Designing a minibinder for a Deinococcus SCP domain

A tryptophan lies beside a phenylalanine on one helix of the target, an SCP domain-containing protein from Deinococcus. Valine, proline, histidines and a second tryptophan are nearby. All structures and binding effects here are computed, and only experiments could confirm them.

Target: MLKRFFWHGFRHVLGLLAVVASASAVAQTSAESQLLARLNAARAQGVTCPGSGRRPAAGALAFSNTHAQAARIQANYMTASGRISHTGAGGSTPRIRAASSGVNAVSVTEIIFMGTGLNPEAAIRWWLNSPVHCFWMNEARYTHAGASIVQGSRGTSYVVVLSSQPR

Starting binder: MDYDPDEPVSEADLEALLEELPDPYAEYLRRVRLTRADFKQFALSYLRQYGRSPRVIKEFERAGGIKLF

Here is the predicted structure of the unmutated complex.
Amino acid sequence: MLKRFFWHGFRHVLGLLAVVASASAVAQTSAESQLLARLNAARAQGVTCPGSGRRPAAGALAFSNTHAQAARIQANYMTASGRISHTGAGGSTPRIRAASSGVNAVSVTEIIFMGTGLNPEAAIRWWLNSPVHCFWMNEARYTHAGASIVQGSRGTSYVVVLSSQPR
Amino acid sequence: MDYDPDEPVSEADLEALLEELPDPYAEYLRRVRLTRADFKQFALSYLRQYGRSPRVIKEFERAGGIKLF
Repeated sequence: MLKRFFWHGFRHVLGLLAVVASASAVAQTSAESQLLARLNAARAQGVTCPGSGRRPAAGALAFSNTHAQAARIQANYMTASGRISHTGAGGSTPRIRAASSGVNAVSVTEIIFMGTGLNPEAAIRWWLNSPVHCFWMNEARYTHAGASIVQGSRGTSYVVVLSSQPR
Repeated sequence: MDYDPDEPVSEADLEALLEELPDPYAEYLRRVRLTRADFKQFALSYLRQYGRSPRVIKEFERAGGIKLF
């Protein structure tokens, strides 16, 4: 009779530790940091959303590099193609992009905007006046977010990925 | 005005539209019961962002029982 121990798992864990030690965080631009700060200000105050009424104050979204990477994939696609859509490269969805970037959450959502020039306040104003975007940006179950802003000849894309990733 | 702005949008009339909308828009409309007035505001906001295709305008007007323009 053999007692079963998971010694094979230890070898896999040791290999992963060596790789993680060299990873660097993705730097946020000043505009991307401003976008997240404005989102958190709106969440802290609570807002009245068109179509949904008063949304109570919600907790601050913690910045996450995995969420920023997912946002960057879609922002690059939208700026390169000139298309504003939740469908991305290869037909990808927001949930697929988030999972491929390492987001581990029950709920994931994405809010998007395209405009001219670099104007994070325009994106925030648009989302607050949009029923669906206002509803999701103030959803209390989300705990983490990351943003990307990509400028190009077809416009400037703004993408935020939000999730219920455990703290 | 030929419709009651406070009347809820019919779930049956929304069904075809919801299959064509990307999430999170479809999920939003399932979570929030809209009056015809609120649905009109949603539709106008969507069209401002994504463009005013005549086909999409007709789909929203049919689904909501409303006039946009």

Each mutant is compared with the parent sequence, the best design so far. Mutations are always in the 69-residue binder, and the residues they touch belong to the target.

1. Q: Tyr28, on binder helix 2, packs against the target's Pro131, Val132, Phe135 and Trp136. If we make Tyr28Asn, do we lose predicted affinity? A: Yes, it falls, and no reliable pose emerges. A small polar amide probably cannot cover this hydrophobic patch.

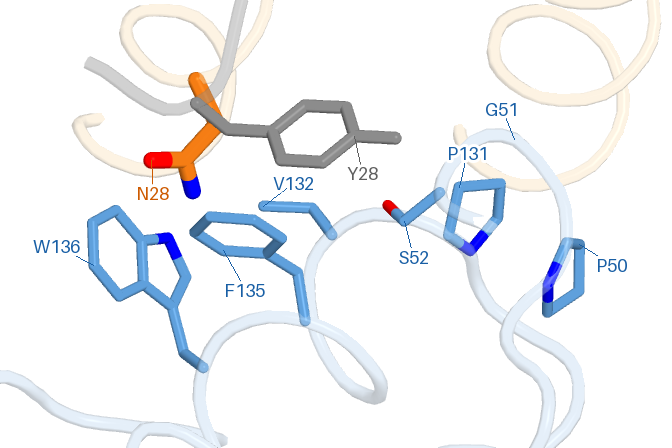
Tyr28Asn overlaid on the parent pose near Phe135 and Trp136, with the old side chain gray, the new one orange and target residues blue. Only one of the repeated predictions is pictured each time, with dashes for its possible hydrogen bonds; only those that persist from model to model count as bonds in the text.

2. Q: Tyr28 covers that patch, while Tyr50 on helix 3 touches Ile84. Is Tyr28Pro with Tyr50Phe likely to strengthen binding? A: No, it probably weakens it, and the placement is uncertain. Proline removes the aromatic ring and may distort the helix, though either mutation could contribute.

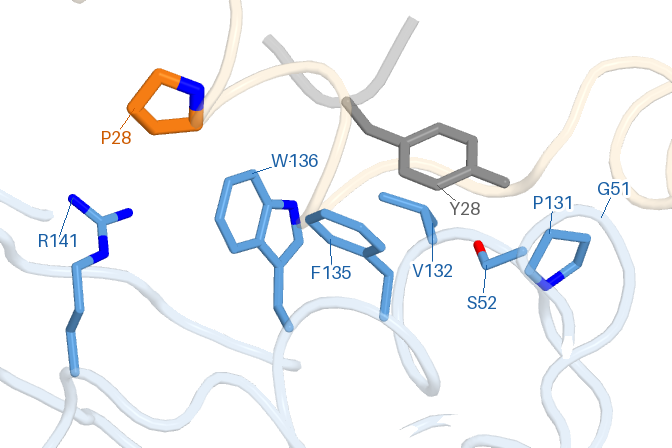
Tyr28Pro overlaid on the parent pose near target Pro131, Val132, Phe135 and Trp136.

3. Q: Tyr25, on helix 2, packs against His86 and Val132 and hydrogen-bonds to His133. What's the predicted effect of Tyr25Lys on binding? A: Negative. No dependable pose is found. A flexible, charged chain is probably a poor substitute for a flat ring here.

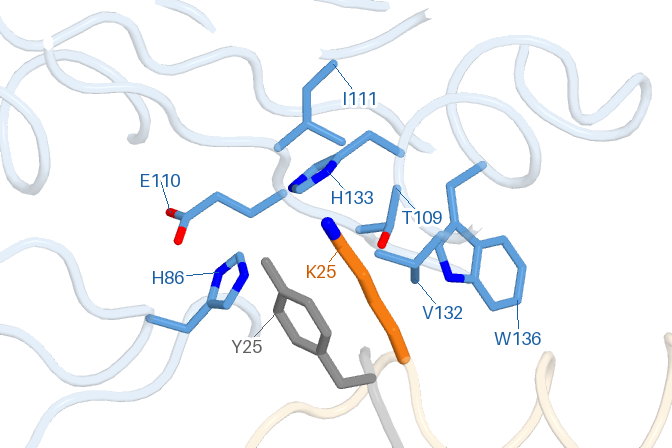
Tyr25Lys overlaid on the parent pose near target His86, Val132 and His133.

4. Q: On helix 3, Phe42 touches Val132 and Tyr50 touches Ile84. If we make Phe42Arg and Tyr50Phe, do we lose predicted affinity? A: Yes, it drops, leaving no clear binding mode. A charge beside valine may be costly, but the loss of Tyr50's hydroxyl is never tested alone.

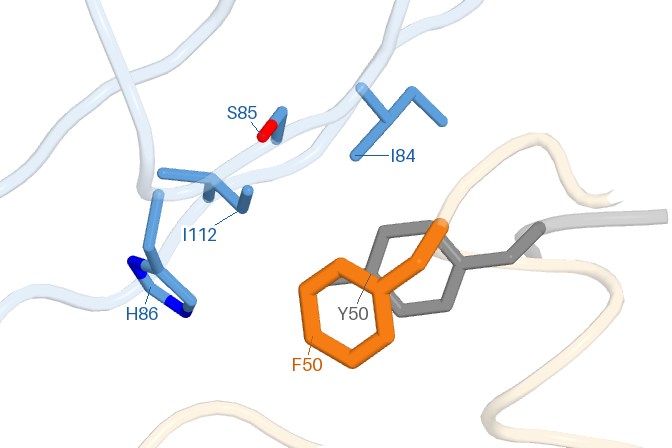
Tyr50Phe with target Ile84, Ser85, His86 and Ile112.

5. Q: Phe42 rests on Val132, and nearby Ser45 only grazes Trp126, Asn129, Ser130 and Pro131. Is Phe42Tyr with Ser45Glu likely to strengthen binding? A: No, weaker binding is expected, with an unsettled pose. Both add bulk and polarity, which this part of the interface may not accommodate.

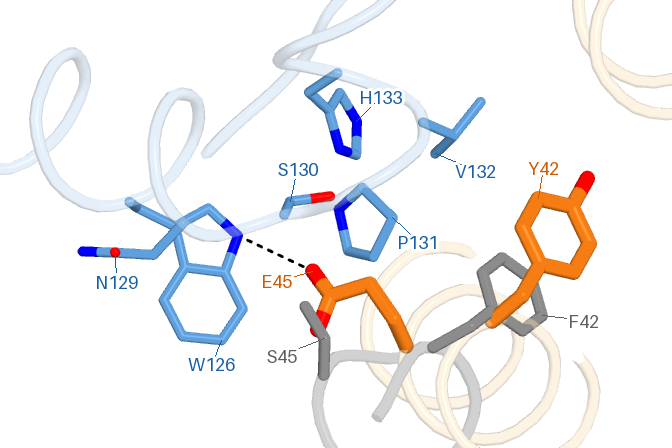
Ser45Glu and Phe42Tyr with target Trp126, Ser130, Pro131 and Val132.

6. Q: Tyr25 meets His86, Val132 and His133. Gln49, on helix 3, packs against Ile84 and Trp126 and hydrogen-bonds to the Ile112 backbone. What's the predicted effect of Tyr25Trp with Gln49Trp? A: Negative. The model cannot place this mutant reliably. Either large indole might crowd its site.

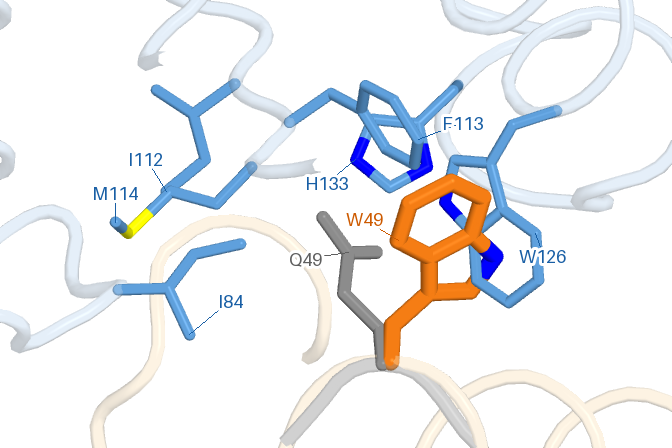
Gln49Trp overlaid on the parent pose near target Ile84, Ile112 and Trp126.

7. Q: Glu19, on helix 1, has no steady target contact, and Tyr28 covers the hydrophobic patch. If we make Glu19Asp and Tyr28Phe, do we lose predicted affinity? A: No, we gain it, and this mutant becomes the parent sequence. Phe28 keeps Pro131, Val132 and Phe135 but loses Trp136, while Asp19 stays off the target. Binder Val32 gains the target's Ser52, binder Ser45 hydrogen-bonds to Ser130, and Tyr25 loses both histidine contacts. A ring without a hydroxyl may suit the patch better, though Asp19 could share the credit.

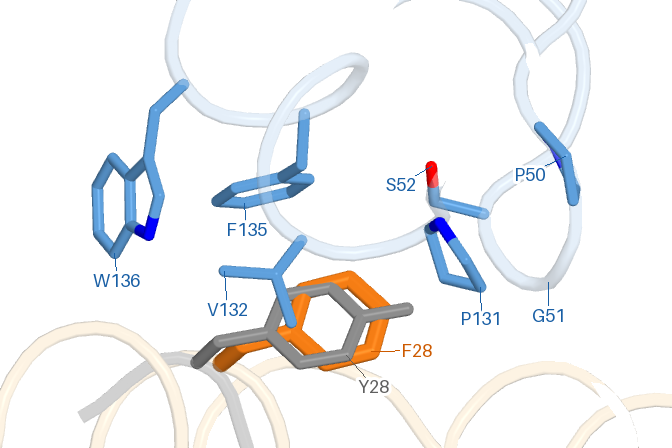
Tyr28Phe with target Pro131, Val132, Phe135 and Trp136.

8. Q: Pro24, on helix 2, touches His86 and makes a backbone hydrogen bond to Trp136, while Ser45 bonds to Ser130. Is Pro24Tyr with Ser45Leu likely to strengthen binding? A: No, it probably weakens it. Tyr24 keeps proline's contacts and adds packing on Val132 and Trp136, Leu45 meets Trp126 and His133, and binder Glu27 forms a salt bridge with Arg141. However, the hydrogen bonds from Ser45 to Ser130 and from Gln49 to Ile112 disappear. Those losses, or the loss of proline's rigidity, may outweigh the extra packing.

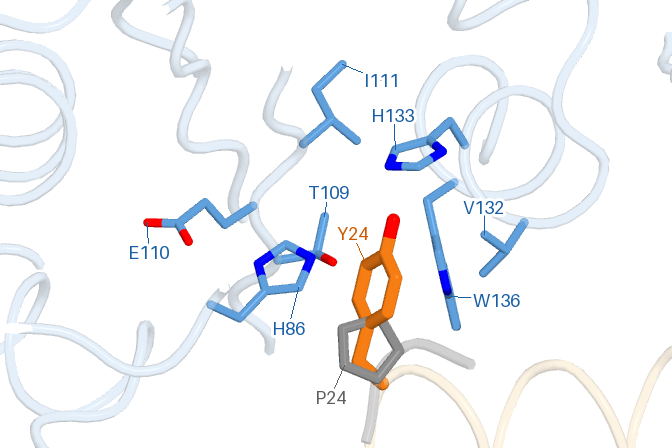
Pro24Tyr with target His86, Val132 and Trp136.

9. Q: Asp4 sits in a loop without steady target contact, and Gln41 on helix 3 touches the target's Pro50 and Pro131. What's the predicted effect of Asp4Pro with Gln41Ala? A: Positive, so both are carried forward. Neither new residue holds a target contact. Tyr25 regains His86, but Asp38 leaves the target's Gly51, and Ser45 and Gln49 lose their hydrogen bonds to Ser130 and Ile112. The contacts do not explain the gain, although proline may stiffen the loop and alanine favors helices.

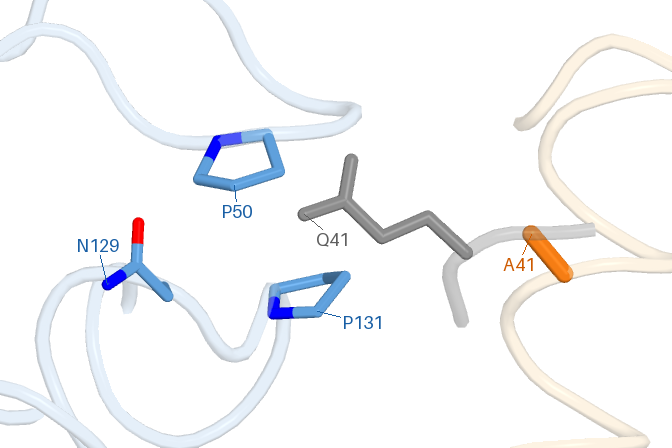
Gln41Ala with target Pro50, Asn129 and Pro131.

10. Q: Leu34, in the loop between helices 2 and 3, touches the target's Gly51. If we make Leu34Pro, do we lose predicted affinity? A: No, we gain a great deal, and this becomes the parent sequence. Pro34 has no steady target contact, but Phe28 gains the target's Ser52 and Asp38 returns to its Gly51. Binder Arg31 also nears the target's like-charged Arg55. Proline plausibly fixes the loop in a shape that presents both helices well.

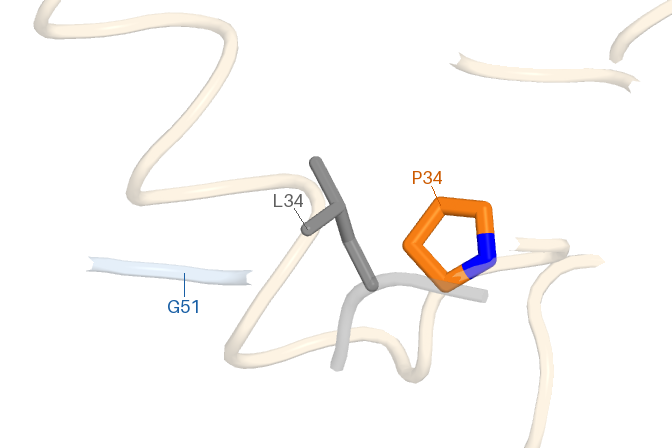
Leu34Pro with target Gly51.

11. Q: Phe28 now touches the target's Ser52, Pro131, Val132, Phe135 and Trp136. Gln49 packs against Ile84 and Trp126 and hydrogen-bonds to the latter. Is Phe28Met with Gln49Tyr likely to strengthen binding? A: No, it probably weakens it greatly, and no trustworthy pose remains. Methionine lacks the flat ring and tyrosine may not fit where the amide does, but their effects cannot be separated.

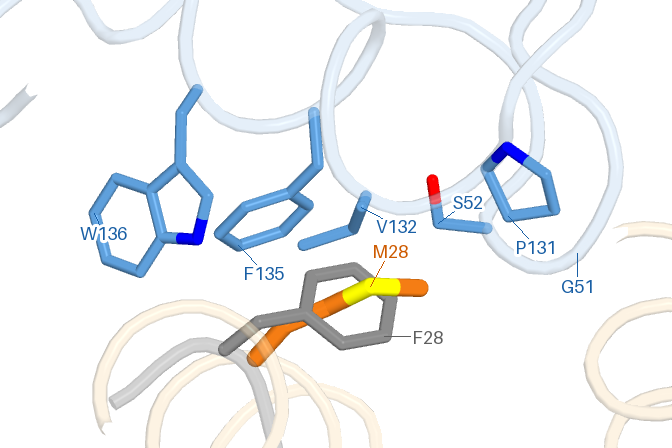
Phe28Met with target Pro131, Val132, Phe135 and Trp136.

12. Q: Glu27, on helix 2, lies against Trp136, and Gln49 bridges Ile84 and Trp126. What's the predicted effect of Glu27Trp with Gln49Thr? A: Negative, and strongly so. The pose becomes uncertain. Threonine may be too short to replace glutamine, or the new tryptophan may crowd Trp136.

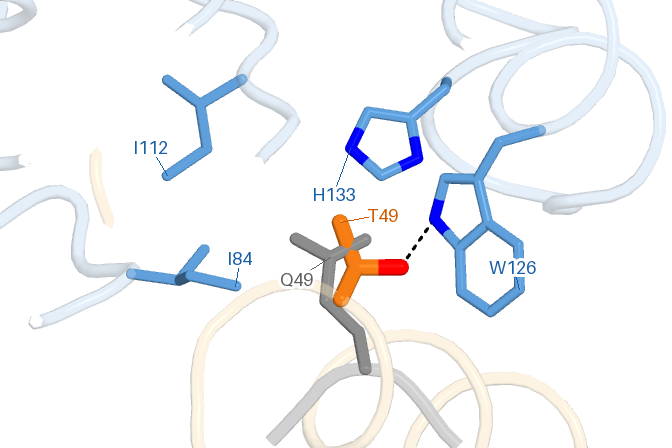
Gln49Thr with target Ile84, Ile112, Trp126 and His133.

13. Q: Pro22, in the loop before helix 2, touches His86, and Asp38 on helix 3 touches the target's Gly51. If we make Pro22Ile and Asp38Asn, do we lose predicted affinity? A: Yes, it falls sharply, with no convincing pose. Either a looser loop or the missing negative charge could be responsible.

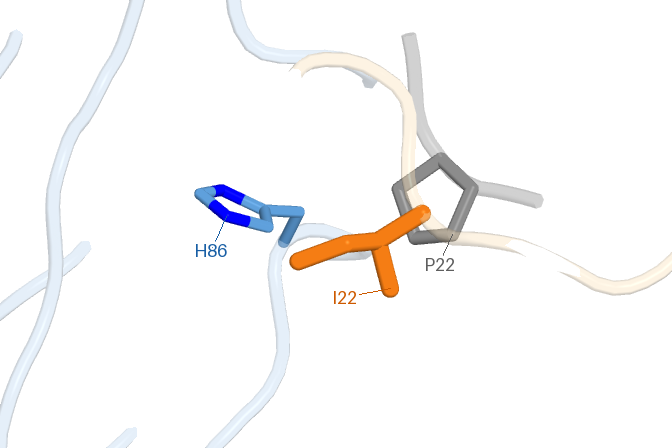
Pro22Ile overlaid on the parent pose near target His86.

14. Q: Phe28 sits on the patch around Val132 and Phe135. Is Phe28Leu likely to strengthen binding? A: No, far weaker binding is expected, and the binder has no assured placement. This single mutation suggests that hydrophobicity is not enough, and that the patch needs a broad aromatic face.

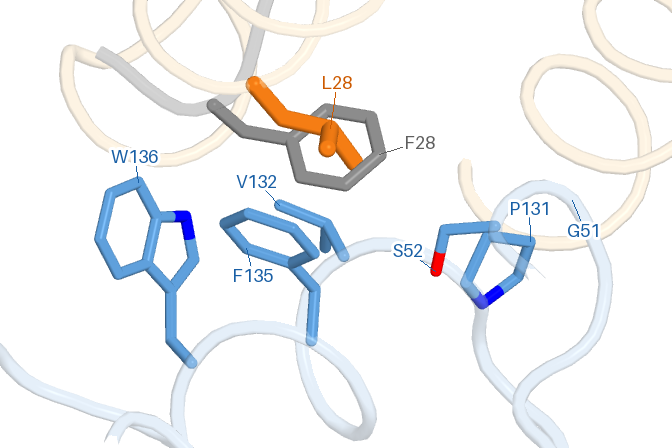
Phe28Leu with target Pro131, Val132, Phe135 and Trp136.

15. Q: Arg31, on helix 2, packs against Phe135 and forms a salt bridge with Glu139, despite the target's nearby Arg55 and Arg141. What's the predicted effect of Arg31Met? A: Negative, by a wide margin. The binder adopts a different pose, with Met31 against His86, Pro94, Thr109 and Glu110. The salt bridge probably helps set the original orientation.

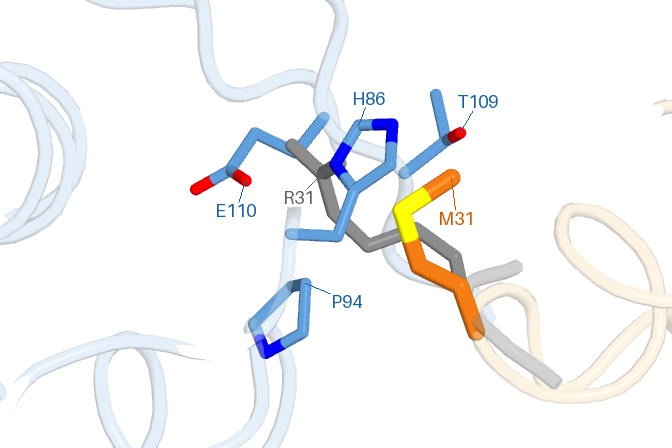
Arg31Met near target His86, Pro94, Thr109 and Glu110, with the old binder laid onto the new pose.

16. Q: Tyr25 packs against His86 and Val132, and Glu27 against Trp136. If we make Tyr25Glu and Glu27Gln, do we lose predicted affinity? A: Yes, it falls steeply, and the pose is unresolved. A carboxylate replacing the ring beside Val132 is a plausible cause, echoing Tyr25Lys, though Gln27 may contribute.

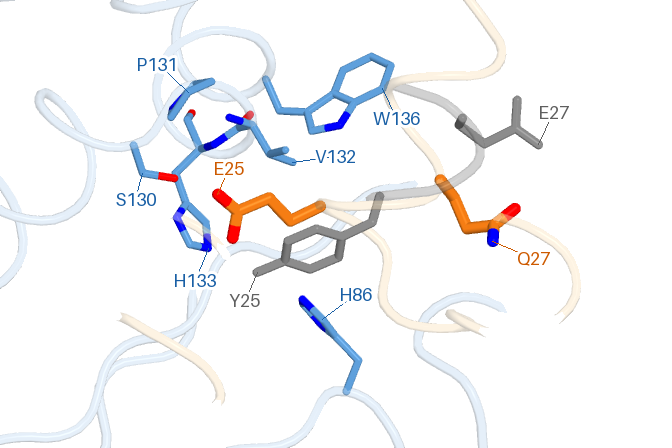
Tyr25Glu and Glu27Gln overlaid on the parent pose near target His86, Val132 and Trp136.

The best design is mutant 10, which carries Asp4Pro, Glu19Asp, Tyr28Phe, Leu34Pro and Gln41Ala. It is predicted to bind far better than the starting binder, with a confidently modelled interface.

Final binder: MDYPPDEPVSEADLEALLDELPDPYAEFLRRVRPTRADFKAFALSYLRQYGRSPRVIKEFERAGGIKLF

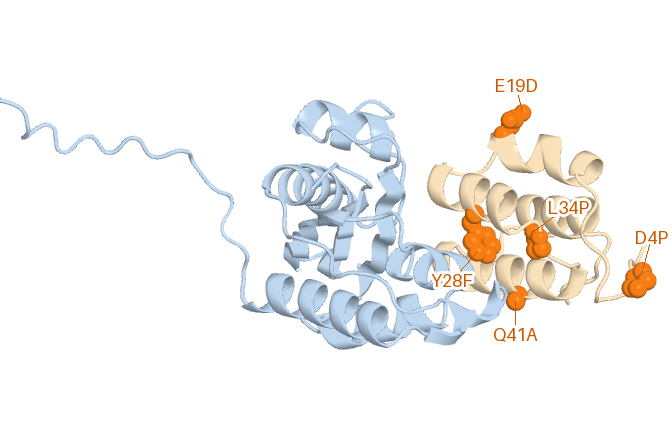
The final complex, with the target pale blue, the binder pale orange and side chains that differ from the start as orange spheres.

What does this target want? On binder helix 2, the predictions favor an aromatic ring at position 28, preferably phenylalanine, over the target's Pro131, Val132, Phe135 and Trp136. They also favor Tyr25 against His86 and Val132, and Arg31 paired with Glu139. Proline at binder position 34 helps greatly, probably by shaping the loop.

Evidence for helix 3 comes only from paired mutations. It supports keeping the binder's Phe42 on Val132, a small Ser45 near Ser130, and Gln49 against Ile84 and Trp126. The predictions argue against nonaromatic residues at 28, charges at 25, an uncharged replacement such as methionine at 31, and adding bulk simply to make more contacts.